The target is single-stranded DNA-binding protein.

Target sequence: MKSALSVNAALDELATLRGQDIAVEGILRFEFEGTALDHFPKAERRGAKDEGPLEASSVWLCAGSGALQFNEDQLRRWHGKRVTVLGTLLGPDEKLGGCGHFSAYPAELSARSIERI

Starting minibinder sequence: SRMRKAKENHADFMRQMQVILDEYDAKMAAARAKGPGGKKEQARLKREYARKQRKVRRRAIALFAEILKER

Computed backbone of the complex, before any changes:
């Protein structure tokens, strides 16, 4: 895995990359019942559009199947920090038009590993 | 508890979204039945219902933020 995509780059290429294993870098946001990867740098984050998910420069993170287990204490310490996430990129639910909590995200990354940068 | 309130908020969100989706599906089916003459109505419905869904999302997110303030 030679290079990670930014969050915005992964979203821009979603149609091509969905279903594939990729590495995405960004700022980890670890909150109660919510884990996401926000685009870095913050100045490049996009505003939401009238149609579609509210989080225009973020991807939802969920634990993938298999051996990966999120360590909540570690993720809480990493909140606000730059990370690289390896996982499978998934697109929005067709009916609800989004991913993750409240269908607010344009994509989801089914994470297998998360590493601090 | 925060967990109970969060589950209730999410259930309410899903209920409201389903009402919106059911109304949209019915109106879109009627607009599609008009064939090419219904294309403007289809576009209007898409915009109208996207706005309705957005409102429901914003409300649910705001309520969730209030739940997070509880310690």
């Amino acid at each position: 895995m030679k290079s990670a995509l930014s969050v915005n780059a992964a979203l821009d290429e979603l149609a091509t990359l969905r279903g594939q294993d990729i590495a995405v870098e960004g700022i980890l946001r670890f909150e109660f019942e919510g884990t996401a990867l926000d685009h870095f740098p913050k100045a490049e984050r996009r505003g939401a559009k009238d149609e579609g998910p509210l989080e225009a420069s973020s991807v939802w993170l969920c634990a993938g199947s298999g051996a990966l287990q999120f360590n909540e204490d570690q993720l809480r310490r990493w909140h606000g920090k730059r990370v690289t996430v390896l996982g499978t990129l998934l697109g929005p639910d067709e009916k609800l038009g989004g991913c993750g909590h409240f269908s607010a995200y344009p994509a989801e990354l089914s994470a297998r590993s998360i590493e601090r940068i | 508890s925060r967990m109970r309130k969060a589950k209730e908020n999410h259930a309410d969100f899903m209920r409201q979204m389903q009402v919106i989706l059911d109304e949209y599906d019915a109106k879109m089916a009627a607009a599609r039945a008009k064939g090419p003459g219904g294309k403007k109505e289809q576009a209007r419905l898409k915009r109208e219902y996207a706005r309705k869904q957005r409102k429901v999302r914003r409300r649910a997110i705001a309520l969730f933020a209030e739940i997070l303030k509880e310690r």

All structures and outcomes described here come from computation, and none has been measured by experiment.

## Variant 1: I61F

The binder bearing I61F is predicted to stick to the target less well than its parent, the starting design. I61, on the binder's second helix, rests against target F102. With phenylalanine there, no reliable bound arrangement emerges, which suggests that the ring fits this space poorly. The parent is kept.

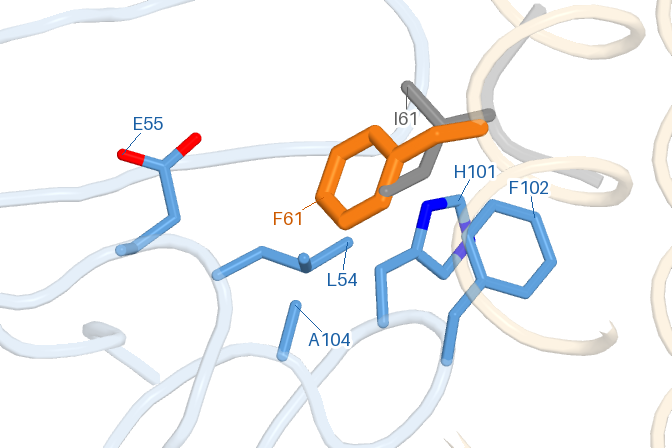
I61F near target L54, H101 and F102, with the old side chain gray, the new one orange and target residues blue. Here and below, any dashes link polar atoms that lie close in one sampled model; the text follows the consensus of the predictions, so the two can differ.

## Variant 2: R54M and F64H

With R54M and F64H in place, the binder is expected to roughly match the parent. Methionine still touches target L54 but cannot make arginine's hydrogen bonds to the backbone of target K49 and G52. Histidine stays against target H101 and F102, exchanging F32 for E33. The separate effects are unknown, and neither substitution is kept.

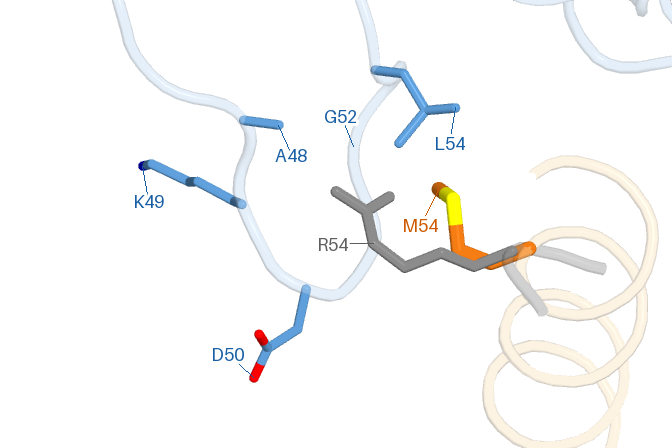
R54M beside target K49, D50, G52 and L54.

## Variant 3: R2L and F13R

The pair R2L and F13R is predicted to be strongly affinity-reducing. Binder R2 only grazes target F32, whereas F13, on the first helix, lies against target F102. The variant cannot be placed on the target with confidence and is dropped. Putting a charge into an aromatic contact is a plausible cause, although the two substitutions are not separated.

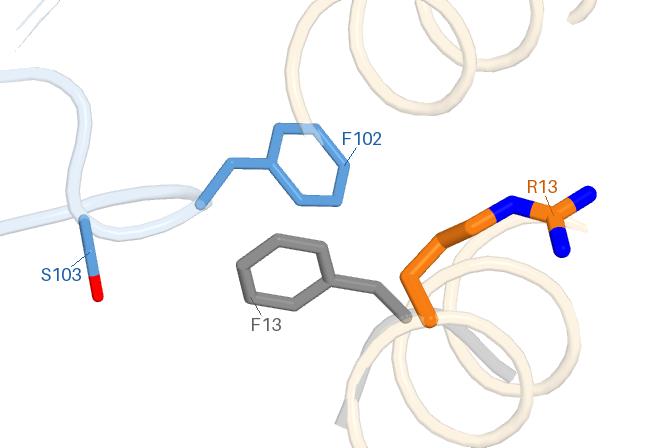
F13R near target F102 and S103, with the variant laid onto the parent's pose.

## Variant 4: F13I

Here F13I sharply lowers predicted binding. Isoleucine keeps the position facing target F102 hydrophobic, yet no dependable complex is obtained. The contact probably needs the reach or flat face of the ring, and F13 stays.

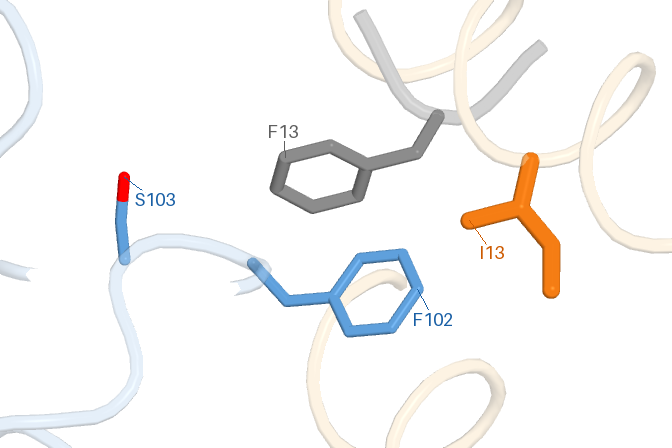
F13I beside target F102 and S103.

## Variant 5: R54N

The binder bearing R54N is predicted to stick far better than the parent. Asparagine preserves the hydrogen bonds to the backbone of target K49 and G52, adds one to the backbone of D50, and still touches target L54. Elsewhere, binder R51 settles against target D50 and E51, and binder R57 gains a hydrogen bond to target S103.

An amide can both donate and accept hydrogen bonds, and this short one may let the target loop sit more snugly against the helix. This variant becomes the parent.

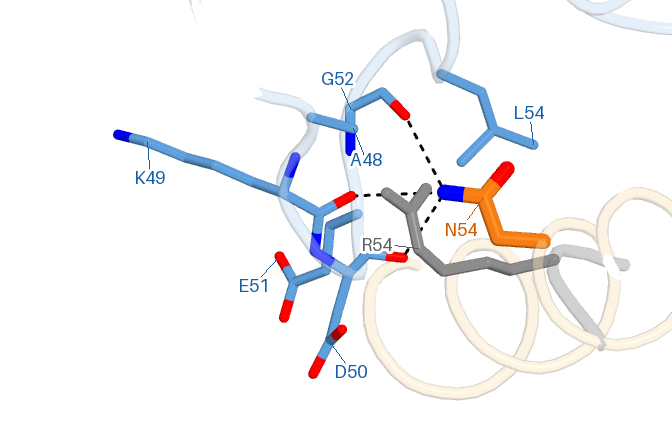
R54N among target K49, D50, E51, G52 and L54.

## Variant 6: R57I and A60S

With R57I and A60S in place, the binder is expected to fall far short of the parent. Binder R57 hydrogen-bonds to the backbone of target L96, F102 and S103, and to the S103 side chain. Isoleucine fills some of this space but makes none of these bonds, while serine touches target F102 much as alanine does. The missing bonds are a likely cause, though A60S may contribute. Both substitutions are discarded.

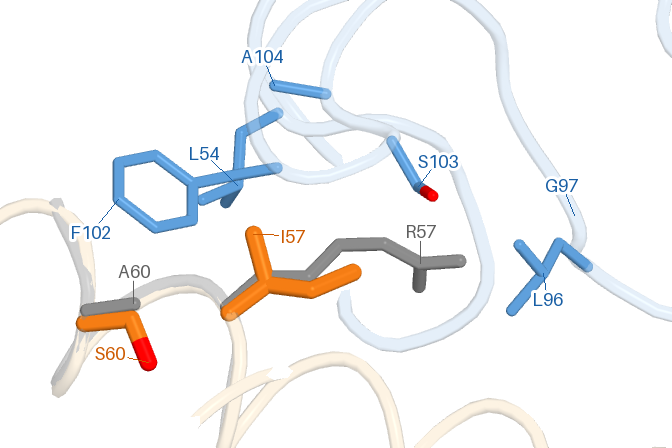
R57I and A60S with target L54, L96, F102 and S103.

## Variant 7: R58K

R58K is predicted to be affinity-neutral. Lysine reproduces both the salt bridge to target D50 and the contact with target L54, as might be expected of another long, positive side chain. The parent is unchanged.

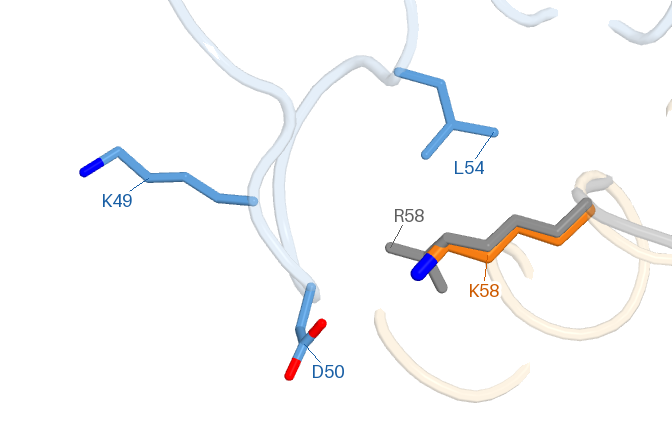
R58K near target K49, D50 and L54.

## Variant 8: R58N

Here R58N keeps computed binding about steady. Asparagine remains against target L54 but gives up the salt bridge to target D50. That charge pair therefore seems to add little, as is common when water competes for both partners. R58 is retained.

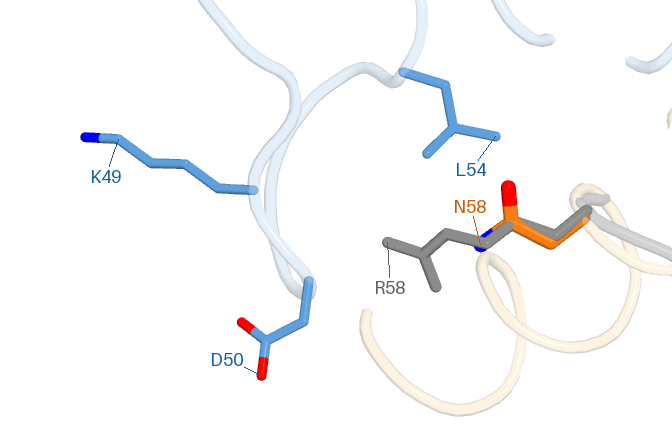
R58N near target K49, D50 and L54.

## Variant 9: L21S

The binder bearing L21S is predicted to hold the target about as well as the parent. Leucine leans on target K95, which the small serine hardly reaches. Binder D25 meanwhile gains a salt bridge with K95, and binder Q53 a hydrogen bond to its backbone, perhaps making up the difference. L21S is not adopted.

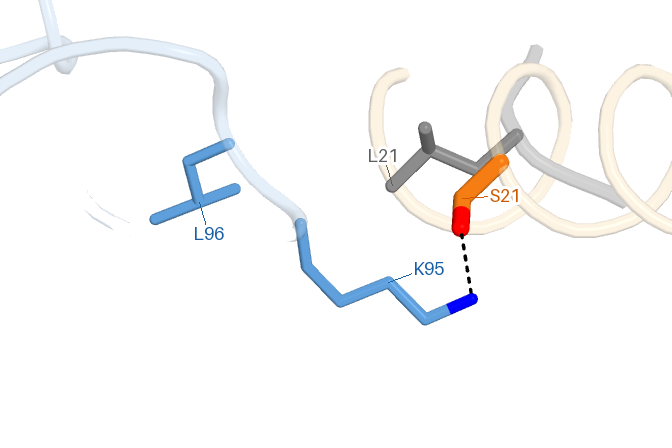
L21S beside target K95 and L96.

## Variant 10: F13V

With F13V in place, the modelled binder underperforms the parent by a wide margin. Valine still touches target F102, but binder R57 loses its hydrogen bond to the side chain of target S103. As with isoleucine, a smaller, branched side chain appears unable to stand in for the ring, so F13 remains.

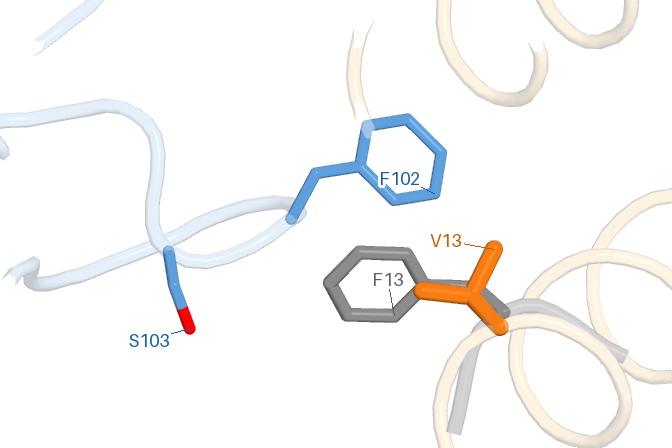
F13V beside target F102 and S103.

## Variant 11: A50K

A50K is computed to be affinity-neutral. Lysine keeps alanine's contact with target E51, extends to G52 and hydrogen-bonds to the backbone of G97. Binder N54, however, loses its bond to the backbone of target K49. Gain and loss may cancel, and the parent stands.

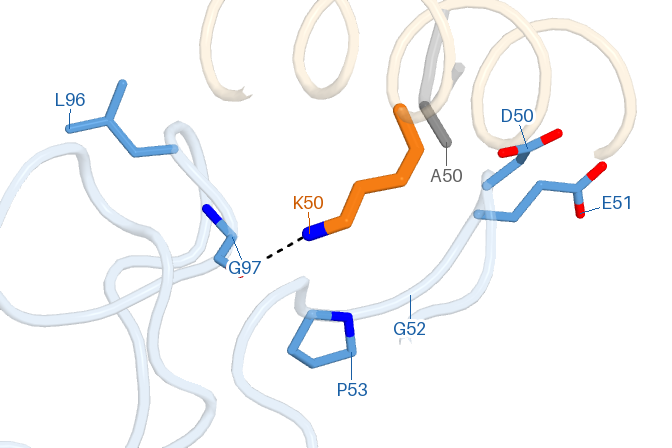
A50K among target E51, G52 and G97.

## Variant 12: N54D and F64Y

Here N54D and F64Y together greatly lower predicted binding. Aspartate loses asparagine's backbone hydrogen bonds and only brushes target D50 and G52, while binder R47, A50 and R51 lose contacts with the same loop. Tyrosine keeps target E33, H101 and F102 but leaves F32.

A carboxylate lacks the amide's hydrogen bond donor and may be repelled by target D50 and E51, although an effect of the tyrosine cannot be excluded. Neither substitution is kept.

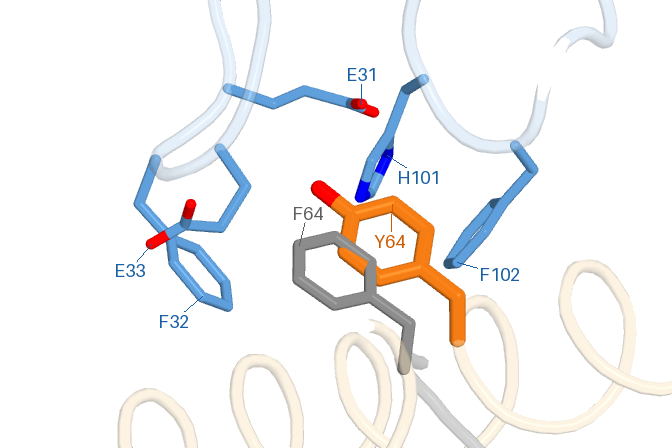
F64Y near target F32, E33, H101 and F102.

## Variant 13: N9L

The binder bearing N9L is expected to stick about as well as the parent. Leucine makes fuller contact with target F102 than asparagine does, and binder M3 reaches target E33, but binder H10 loses touch with F102. One contact seems simply to replace another, and N9 stays.

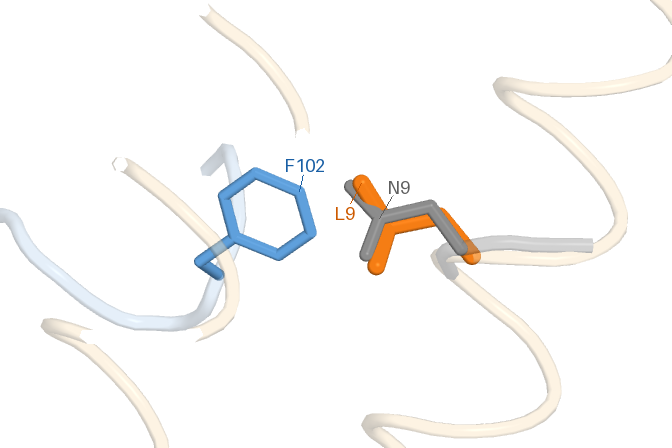
N9L beside target F102.

## Variant 14: F64E

With F64E in place, the binder is predicted to outperform the parent. Glutamate no longer touches target E33, but still lies against F32, H101 and F102 and adds a hydrogen bond to H101. Its methylene groups probably preserve enough packing while its carboxylate gives the histidine a polar partner. This variant, carrying R54N and F64E, becomes the parent.

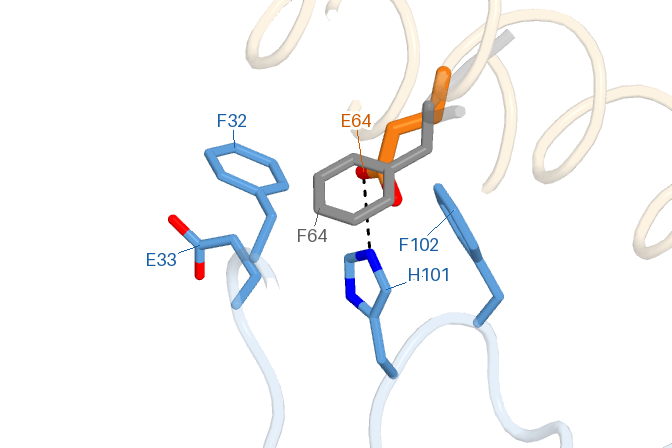
F64E among target F32, E33, H101 and F102.

## Variant 15: L21I and R57K

The pair L21I and R57K is predicted to be affinity-enhancing. Isoleucine maintains the contact with target K95. Lysine keeps the hydrogen bonds to the backbone of target L96 and S103 and adds one to that of G97, giving up those to the F102 backbone and S103 side chain. Binder Q53 gains a bond to the backbone of target K95, while binder N54 loses its bond to target K49.

Unlike isoleucine at position 57, lysine can still donate hydrogen bonds, which may explain why it suits this loop. Neither substitution can be credited alone, and both pass into the new parent.

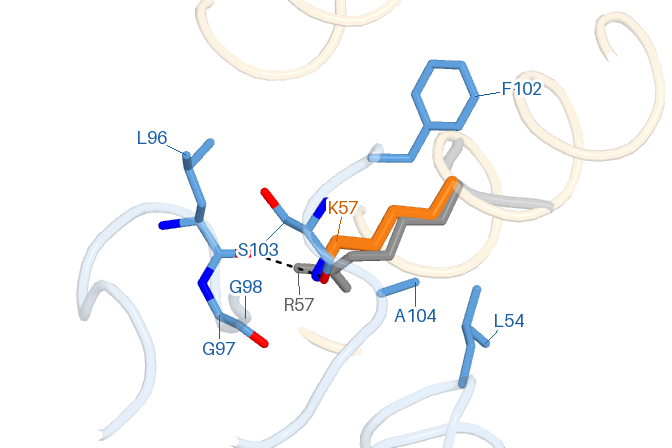
R57K with target L96, G97, F102 and S103.

## Variant 16: Q53W and R58Y

Here Q53W and R58Y steeply lower computed binding. Tryptophan forfeits glutamine's hydrogen bond to the backbone of target K95 and finds no stable contact, and the salt bridge from binder D25 to K95 also disappears. Tyrosine touches target L54 as arginine does. The earlier tolerance at position 58 points toward Q53W, but a bulky tyrosine could carry its own cost. The parent is kept.

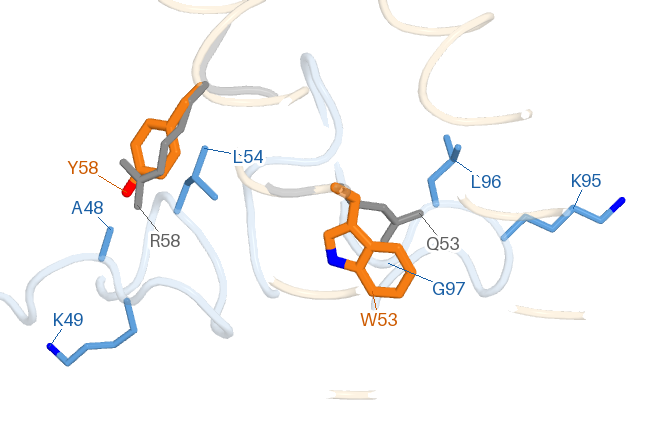
Q53W and R58Y near target L54, K95 and L96.

## Variant 17: R47V

The binder bearing R47V is predicted to stick about as well as the parent. Arginine rests against target E51, which valine scarcely reaches, so this contact appears dispensable. The substitution is not carried forward.

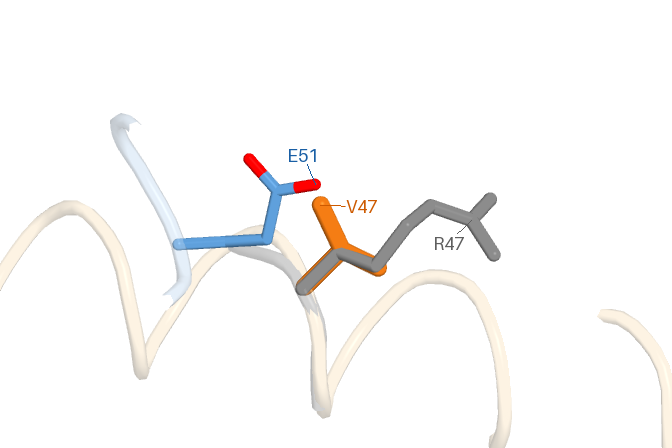
R47V beside target E51.

## The final design and the target's preferences

The best design carries L21I, R54N, R57K and F64E. Its interface is modelled with confidence, and it is predicted to bind far better than the start.

Final sequence: SRMRKAKENHADFMRQMQVIIDEYDAKMAAARAKGPGGKKEQARLKREYARKQNKVKRRAIALEAEILKER

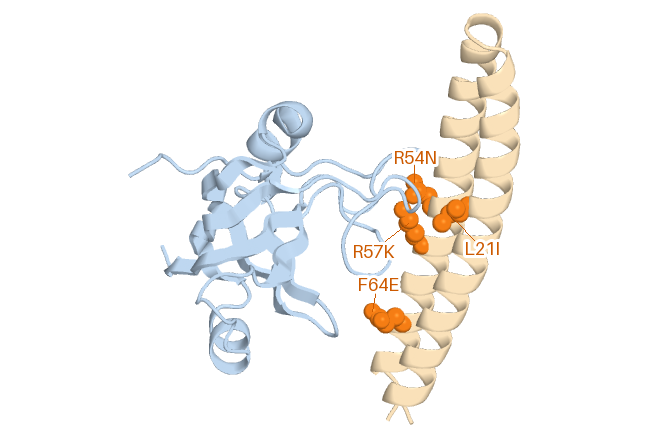
The final complex, with the target pale blue, the binder pale orange and side chains that differ from the start as orange spheres.

The predictions favor a binder that surrounds target F102 with closely fitting nonpolar side chains: phenylalanine at position 13 and isoleucine at 61, accompanied by A60. Next to this cluster, they prefer glutamate to phenylalanine at binder position 64, where it can hydrogen-bond to target H101.

They also favor hydrogen bonds to the backbone of the target's loops. Binder position 54 does best with a short, neutral amide facing target D50 and G52, and position 57 with a long, positive donor reaching target L96 and S103, the best combination tried being K57 with I21. Binder D25 and Q53 add polar contacts to target K95, while binder positions 9, 21, 47, 50 and 58 tolerate the single substitutions tried.

The predictions argue against smaller, branched side chains at binder position 13 and phenylalanine at 61. Less certainly, because the evidence comes from paired substitutions, they also disfavor arginine at 13, an acid at 54, a nonpolar residue at 57 and bulky aromatics at 53 and 58 together.